# Shaping an antibody interface on a Chloroflexota protein

A tryptophan sits on a helix of the target, in a stretch rich in leucine, phenylalanine and methionine. The target was a pyridoxamine 5'-phosphate oxidase N-terminal domain-containing protein from Chloroflexota, and the binder was an antibody Fv. Every structure and outcome here was computed, and none was measured in an assay.

Target sequence: MKFQEIGNPTYIALETFRKSGEGVVTPVWVTAENGKLYVWTLANSGKAKRIRNNGRVRIAISDARGNPKSEWVEARARVLSDPAEDQKQRERLAKKYGWQFHLFNLMGRFSRNQADHVVLEITEA

Starting design: VH: EVQLVESGGGLVQPGGSLRLSCAASGFTFSYYMTHWVRQAPGKGLEWVASIFQNGRFTSYADSVKGRFTISADTSKNTAYLQMNSLRAEDTAVYYCAREELEFGDSFIPVPGFQYWGQGTLVTVSS VL: DIQMTQSPSSLSASVGDRVTITCRASQSVGDYFAWYQQKPGKAPKLLIYSADTLASGVPSRFSGSRSGTDFTLTISSLQPEDFATYYCQQDDVDGIWTFGQGTKVEIK

A model of the two together, with the target as the first chain:
């Protein structure tokens, strides 16, 4: 399966890797633009930490629980901390996920006032 | 052991008002939506209104907008539906339903209306 | 307004039959779609959410699928306890929930 065949699904399963080489799979919301995929996540999340250390990832289309519905695709990820990219992703998420993103954003403001978000940019390997 | 119990239904004349309550017990999750869904006798399900916890998000079906108000008091584990200007077509069994949400780092899995009460009958008749 | 057209409105089947119920949304829909079962005098019960994910405790003979705006509930081998009315449900991005009109599954 090729990277571009992922498209713009509801969820992807994102596998990131520990220093040991052990993979950790999590379901994520995703947006697509210009042949790239973007994940908006907590700056201190495990997936953000792992990607900062090792940009290798695997992705698959998935259900809401992270069970893959497609073959896995090898990819590269990097962490973007640019406020302009963060704002762009919030706008895309609002359009794609509507009220679900609204609730997520509200909870982020009230529940975890200690943590910012970052953008994971995912590209073909 | 999770339970939702509706109350406040009854007979009311057109133009009257009723307040329904949905008391929740046994729940352990911190984040949830409460929904009101009604079913007229012999008819299908119709969504009425929804609220996120204490009301930071609310939504209404067009058929009830401006007449019904959903609210909640999380300290009492209770949601309410204030129904004003009632009409004959509002006659139905009113269910409350609950959607428990777990917020991940980068998504919400939206699990549907997982829990339902047994309903309370509202009859609007002259 | 998203309209949900559920088909058929009723069907008769025997224990062991494969049953298929479809629901079509009138326009491109958000990412949330569910199926519910309701028996007479009882509250609805969630079967499927996110179009194809089984709810907790739901038997594996139930499955859901999506193709564009078409959604399908399948019961692979109908059991006596499956005679009920089934409803599809969709929300849109503005937080408006819509149910289909229901499909009654009856004993043949």
């Amino acid at each position: 399966m090729k990277f571009q065949e992922i498209g713009n699904p509801t969820y992807i399963a994102l596998e990131t890797f520990r220093k040991s080489g052990e993979g950790v799979v999590t379901p994520v919301w995703v947006t697509a633009e210009n042949g790239k995929l973007y994940v908006w996540t907590l700056a201190n999340s495990g997936k953000a930490k792992r990607i900062r250390n090792n940009g290798r990832v695997r992705i698959a289309i998935s259900d809401a629980r992270g069970n893959p519905k497609s073959e896995w695709v090898e990819a590269r990820a990097r962490v973007l901390s640019d406020p302009a990219e963060d704002q762009k992703q919030r706008e895309r998420l609002a359009k794609k996920y509507g009220w679900q993103f609204h609730l997520f954003n509200l909870m982020g403001r009230f529940s975890r006032n200690q943590a910012d978000h970052v953008v994971l940019e995912i590209t073909e390997a | 052991e999770v339970q939702l119990v509706e109350s406040g239904g009854g007979l009311v004349q057109p133009g009257g008002s009723l307040r329904l309550s949905c008391a929740a017990s046994g729940f352990t999750f911190s984040y949830y939506m409460t929904h009101w869904v009604r079913q007229a006798p012999g008819k299908g399900l119709e969504w009425v209104a929804s609220i996120f916890q204490n009301g930071r998000f609310t939504s209404y079906a067009d058929s009830v907008k401006g007449r019904f108000t959903i609210s909640a008091d999380t300290s009492k584990n209770t949601a309410y539906l204030q129904m004003n200007s009632l009409r004959a077509e509002d006659t139905a069994v009113y269910y409350c339903a609950r959607e428990e949400l777990e917020f991940g780092d980068s998504f919400i899995p939206v699990p549907g209306f997982q829990y339902w009460g047994q309903g309370t009958l509202v009859t609007v008749s002259s | 307004d998203i309209q949900m057209t559920q088909s058929p409105s009723s069907l008769s089947a025997s224990v062991g039959d494969r049953v298929t119920i479809t629901c079509r949304a009138s326009q491109s829909v958000g990412d949330y779609f569910a199926w519910y079962q309701q028996k007479p005098g009882k509250a609805p019960k969630l079967l499927i959410y996110s179009a194809d994910t089984l709810a907790s405790g739901v038997p594996s003979r139930f499955s859901g699928s999506r193709s564009g705006t078409d959604f399908t509930l399948t019961i692979s081998s109908l059991q006596p306890e499956d005679f009920a009315t089934y409803y599809c449900q969709q929300d849109d991005v503005d937080g408006i929930w819509t149910f289909g009109q229901g499909t009654k599954v009856e004993i043949k």

Numbering runs sequentially along each chain. Binder residues are labelled heavy-chain or light-chain, and all others belong to the target.

At the start, the tryptophan, W99, lay among loops from both antibody chains. Heavy-chain aromatics covered nearby L103, F104 and M107, while CDR-H3 reached across to P27, W29 and L42. Each round was compared with the best design so far, the current lead.

## Round 1: Heavy-chain F103E, light-chain Y49R

Heavy-chain F103 had packed against L103, F104 and M107, and light-chain Y49 had hydrogen-bonded to R65. With both swapped, the design came out far behind in the prediction.

No reliable binding pose emerged. A carboxylate facing a hydrophobic patch and an arginine facing another arginine were both plausible liabilities, so the starting design stayed.

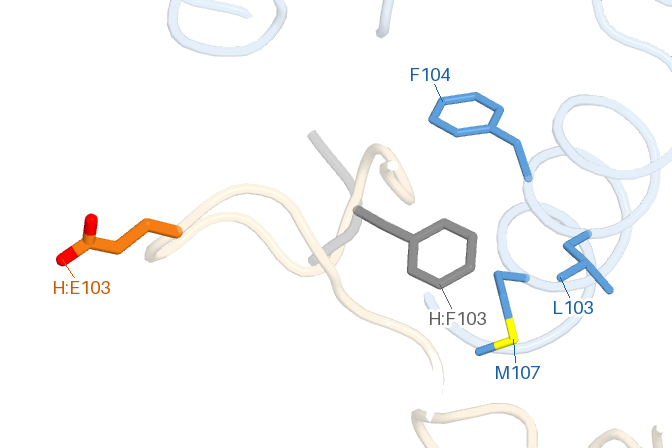
Heavy-chain F103E, laid onto the earlier pose near L103, F104 and M107, with the old side chain gray, the new one orange and target residues blue. The close-ups each come from a single predicted structure, whose polar contacts are dashed; the discussion ignores those that don't recur across predictions.

## Round 2: Heavy-chain P109V

This CDR-H3 proline had only grazed Y11 and A64. The modelled interface improved, and the variant became the current lead.

Valine packed against A64, and neighboring heavy-chain I108 gained a backbone hydrogen bond to Y11, although light-chain T53 lost contact with R65. Removing the proline ring may have let the loop settle closer.

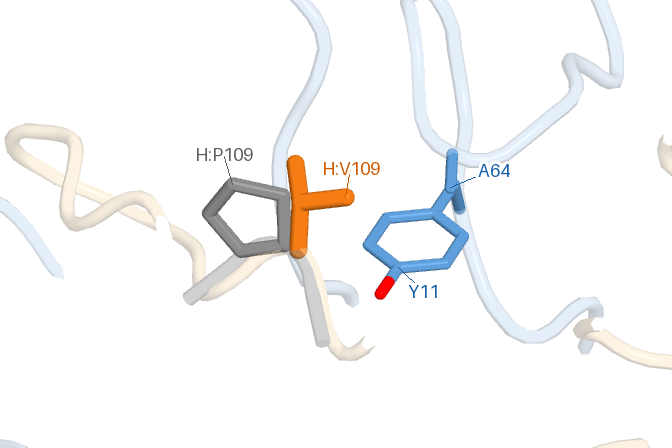
Heavy-chain P109V beside target Y11 and A64.

## Round 3: Heavy-chain V110P, light-chain G30L and V93T

Heavy-chain V110 had touched W99 and Q100, while light-chain G30 had no steady partner. Light-chain V93 had packed against G98 and formed a backbone-to-backbone hydrogen bond with W99. The prediction was essentially unchanged, and the lead stood.

The proline kept only Q100, the leucine reached K96 and Y97, and the threonine made no lasting contact. Gains and losses may have cancelled.

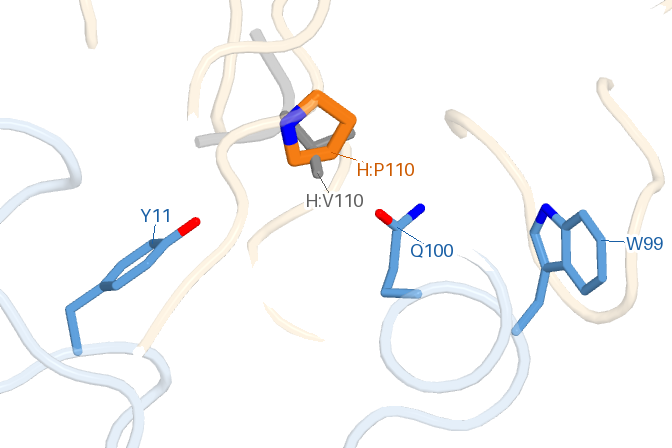
Heavy-chain V110P with target Y11, W99 and Q100.

## Round 4: Heavy-chain V110P, light-chain G30L

The valine against W99 and Q100 and the unengaged glycine were swapped again, this time with light-chain V93 retained. The pair came out ahead in the prediction and was carried forward.

Light-chain L30 packed against T10, K96 and Y97, probably covering surface that glycine could not, while heavy-chain P110 touched Q100. Their separate contributions remained unknown. Only V93T distinguished this design from round 3, however, so valine was preferred there, perhaps because it supported the backbone bond to W99.

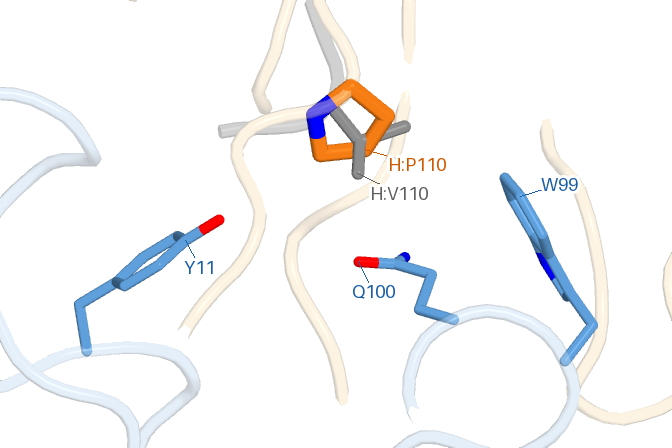
Heavy-chain V110P near target Y11, W99 and Q100.

## Round 5: Heavy-chain D105E

The aspartate had rested on L42 and formed a salt bridge with K47. Lengthening it left the prediction level, and it was not adopted.

Glutamate made both contacts too, suggesting that either acid could reach the flexible lysine.

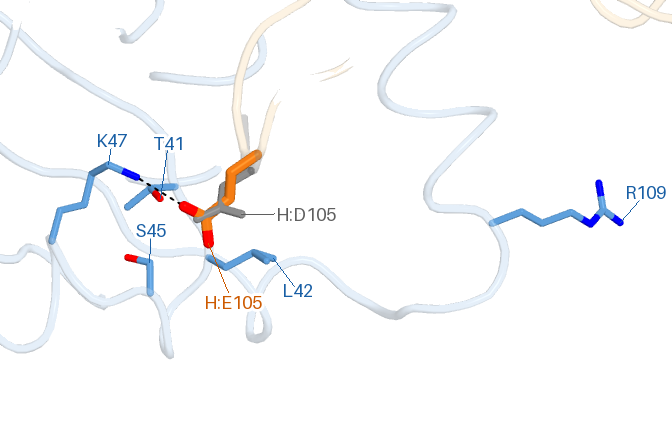
Heavy-chain D105E among target T41, L42, S45, K47 and R109.

## Round 6: Heavy-chain F52L and P110L, light-chain D31T

Heavy-chain F52 had covered L103 and M107, heavy-chain P110 had touched Q100, and light-chain D31 had hydrogen-bonded to T10. The modelled interface deteriorated, so the swaps were dropped.

All three replacements kept those partners, and heavy-chain L110 added W99. Elsewhere, heavy-chain I108 lost Q100 and light-chain Y32 lost its packing against Y11. These shifts did not clearly explain the decline.

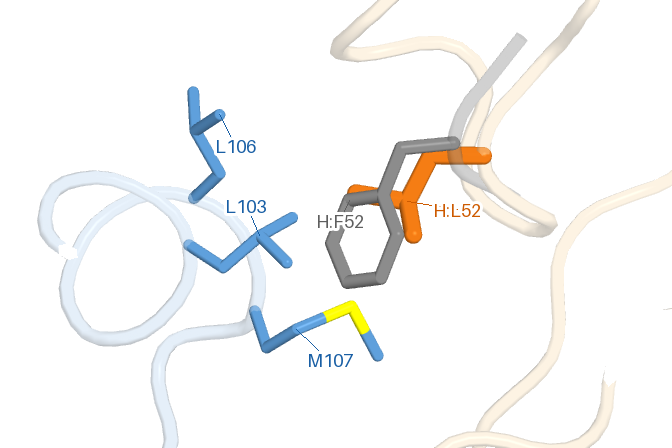
Heavy-chain F52L facing target L103, L106 and M107.

## Round 7: Light-chain D92V

This CDR-L3 aspartate had taken part in a backbone hydrogen bond with W99. The single swap fell far behind in the prediction and was discarded.

Valine merely brushed Y97, W99 and Q100. The hydrogen bond disappeared, as did heavy-chain M33's packing against W99. A side chain can influence a backbone bond by shaping its loop, and aspartate may have done so here.

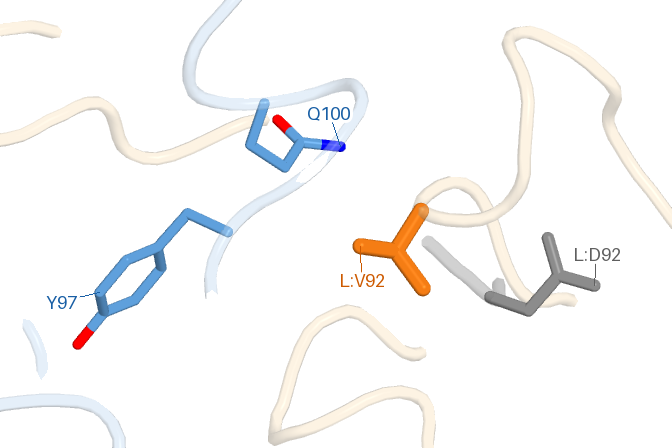
Light-chain D92V near target Y97 and Q100.

## Round 8: Light-chain D31N

The aspartate had packed against T10 and made two kinds of hydrogen bond to it, one involving backbone. The design held level in the prediction, leaving the lead in place.

Asparagine kept only the backbone bond, so the charge and extra contacts apparently added little.

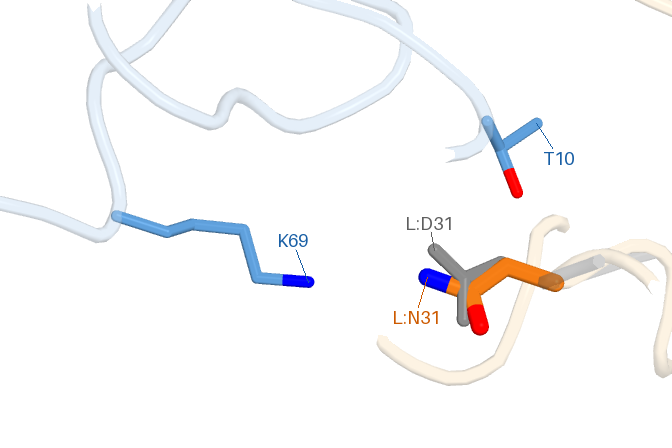
Light-chain D31N with target T10 and K69.

## Round 9: Heavy-chain F107W

The phenylalanine had lain against Y11, P27 and W29. Enlarging the ring made no real difference to the prediction, and phenylalanine stayed.

Tryptophan kept those partners and added V28. The surface seemed to accommodate either aromatic without rewarding extra size.

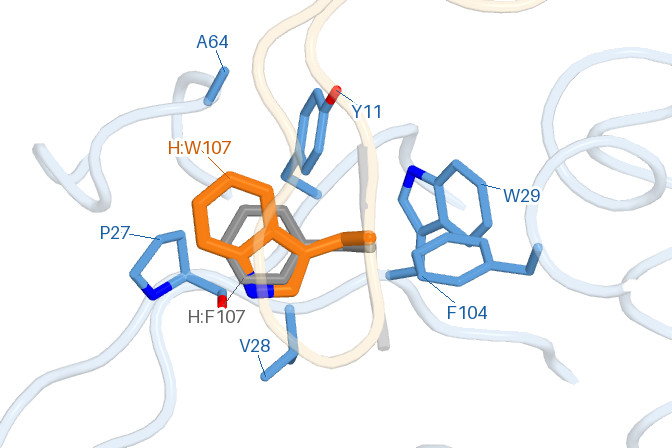
Heavy-chain F107W beside target Y11, P27, V28 and W29.

## Round 10: Heavy-chain G104W, light-chain Y32Q and D92W

Heavy-chain G104 had hardly reached F104. Light-chain Y32 had contacted T10, Y11, W29, Y97 and Q100, and light-chain D92 had supplied its backbone bond to W99. The modelled interface deteriorated sharply, and none of the swaps was kept.

Heavy-chain W104 met P27, light-chain Q32 hydrogen-bonded to Q100, and light-chain W92 packed against W99, Q100 and L103. Position 92 again lost its backbone bond, and heavy-chain I108 lost its hold on Y11 and W29. The added bulk may have displaced the loops, though no swap was isolated.

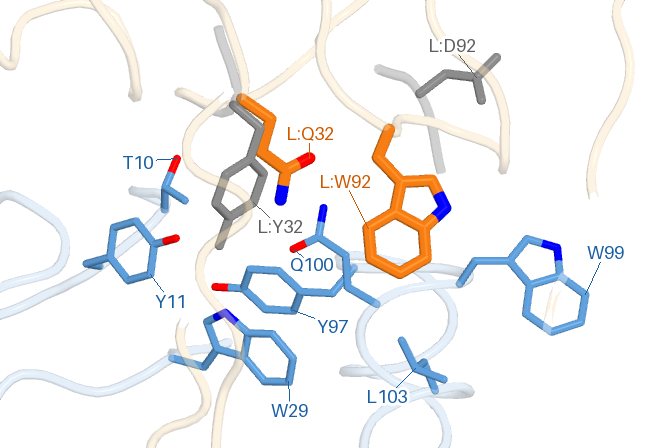
Light-chain Y32Q and D92W near target Y11, W29, Y97, W99, Q100 and L103.

## Round 11: Light-chain D92Y

The aspartate with the backbone bond to W99 was now changed to tyrosine. This variant came out behind in the prediction and was set aside.

Tyrosine packed against K96 and Y97 and hydrogen-bonded to the K96 backbone. Yet light-chain positions 92 and 93 both lost their bonds to W99, and heavy-chain M33 lost it too. All three replacements at position 92 thus appeared to disturb the arrangement around that tryptophan.

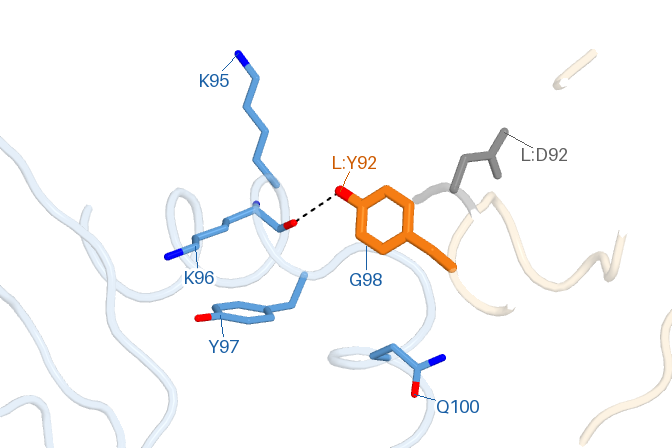
Light-chain D92Y alongside target K95, K96, Y97, G98 and Q100.

## Round 12: Heavy-chain F52D and V109G

Heavy-chain F52 had packed against L103 and M107, and heavy-chain V109 against A64. Together the swaps put the design far behind in the prediction, and the lead was retained.

Aspartate touched only L103, while glycine left A64 and just skimmed Y11. Lost hydrophobic packing, a charge on a nonpolar patch and a looser loop could each have contributed.

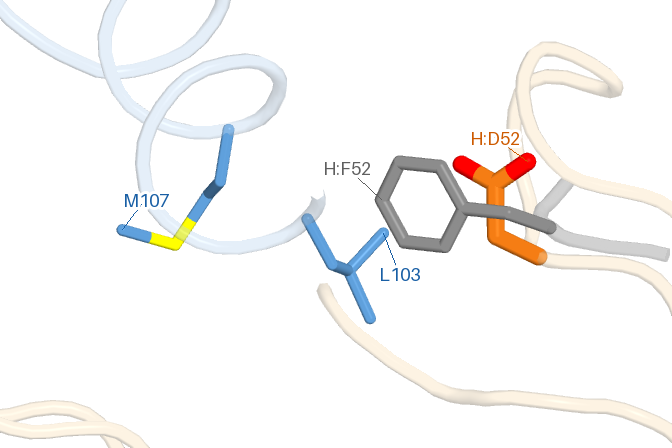
Heavy-chain F52D opposite target L103 and M107.

## Round 13: Heavy-chain F103N, light-chain L54Y

Heavy-chain F103 had spanned L103, F104 and M107, whereas light-chain L54 had scarcely met R65. A large deterioration of the modelled interface ruled the pair out.

Asparagine kept only M107, and tyrosine found no steady partner. As in round 1, a polar replacement for the ring was a likely cause, but it was never tested alone.

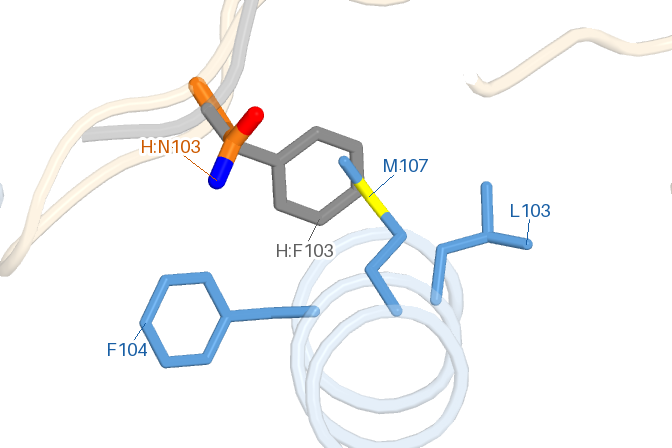
Heavy-chain F103N with target L103, F104 and M107.

## Round 14: Light-chain L30F and T53F

Light-chain L30 had touched T10, K96 and Y97, and light-chain T53 had rested against R65. The prediction barely moved, so the lead carried on.

Light-chain F30 kept T10 and K96 but lost Y97, while light-chain F53 spread over D63, A64 and R65. The larger rings seemed to redistribute contact without net benefit.

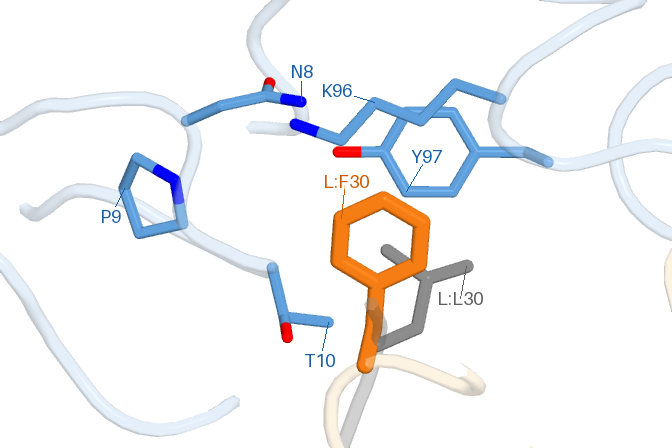
Light-chain L30F near target N8, P9, T10, K96 and Y97.

## Round 15: Heavy-chain I108K, light-chain Y32V and G95E

Heavy-chain I108 had packed against W29, Q100, L103 and F104, with a backbone bond to Y11. Light-chain Y32 had its broad contacts around Y11, and light-chain G95 had grazed W99. The combination finished far behind in the prediction and was abandoned.

Lysine gave up the packing and approached the like-charged R65, while valine made no steady contact. Glutamate touched W99, but heavy-chain M33 and light-chain V93 and W97 lost it. Charging a hydrophobic anchor was probably costly, although the other swaps may have shared the blame.

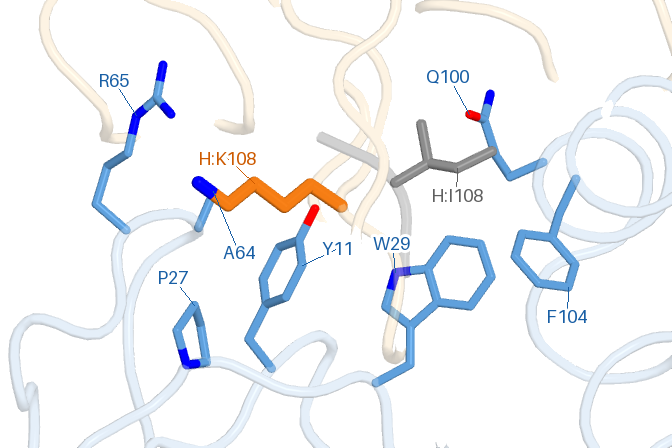
Heavy-chain I108K among target Y11, W29, R65, Q100 and F104.

## Round 16: Heavy-chain P111L, light-chain Y32D and D91P

Heavy-chain P111 had no steady target contact. Light-chain Y32 had touched T10, Y11, W29, Y97 and Q100, and light-chain D91 had hydrogen-bonded to W99. The modelled interface improved, and all three swaps entered the lead.

Leucine remained unengaged, aspartate hydrogen-bonded to Q100, and the new proline packed against W99. Heavy-chain P110 also gained W99, and heavy-chain E102 formed a salt bridge with R65. Closer packing around the tryptophan may have helped, but no single swap could be credited. Despite its many contacts, the tyrosine was dispensable in this combination.

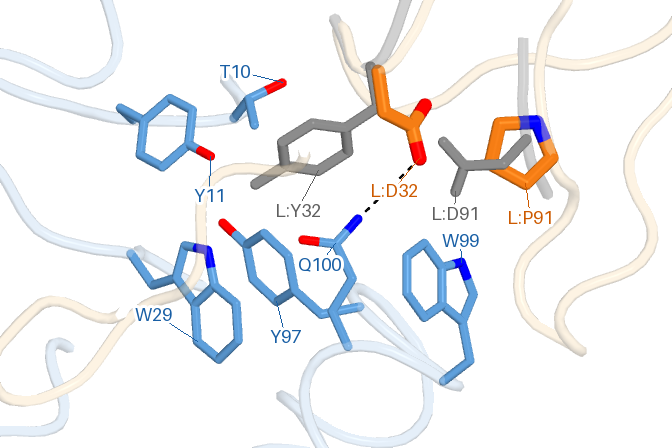
Light-chain Y32D and D91P with target T10, Y11, W29, Y97, W99 and Q100.

## What the target wants from a binder

The round 16 design was the best overall, far ahead of the start in the prediction and with a confidently modelled interface. It carried heavy-chain P109V, V110P and P111L, and light-chain G30L, Y32D and D91P.

Final design: VH: EVQLVESGGGLVQPGGSLRLSCAASGFTFSYYMTHWVRQAPGKGLEWVASIFQNGRFTSYADSVKGRFTISADTSKNTAYLQMNSLRAEDTAVYYCAREELEFGDSFIVPLGFQYWGQGTLVTVSS VL: DIQMTQSPSSLSASVGDRVTITCRASQSVLDDFAWYQQKPGKAPKLLIYSADTLASGVPSRFSGSRSGTDFTLTISSLQPEDFATYYCQQPDVDGIWTFGQGTKVEIK

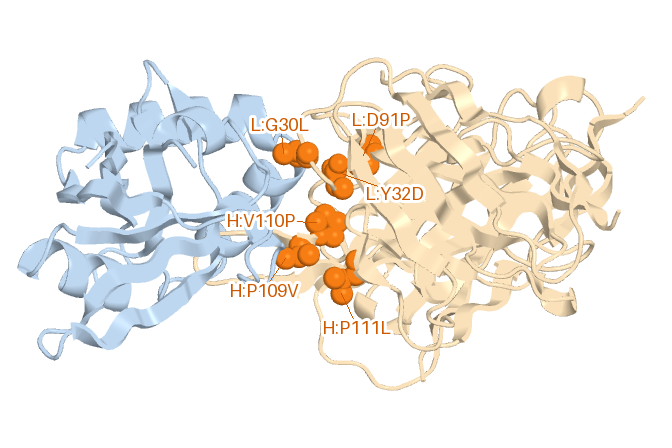
The final complex, with the target pale blue, the binder pale orange and side chains that differ from the start as orange spheres.

The predictions favored enclosing W99 with nonpolar side chains, here heavy-chain F57, L101 and P110 and light-chain P91 and W97. They also favored light-chain V93, whose backbone bonded to W99, and aspartate at light-chain 92, apparently for loop shape.

The helical patch of L103, F104 and M107 appeared to suit heavy-chain F52, F103 and I108, although those positions were changed only in combinations. Heavy-chain 107 accepted either aromatic tried against Y11, P27 and W29, and valine at heavy-chain 109 reached A64. Light-chain 30 accommodated a hydrophobic side chain beside K96. Polar positions were more forgiving, with either acid tolerated at heavy-chain 105 and aspartate or asparagine at light-chain 31.

The predictions argued against polar or charged replacements for the hydrophobic anchors, positive charge near R65, and added bulk that disturbed the backbone bonds to W99.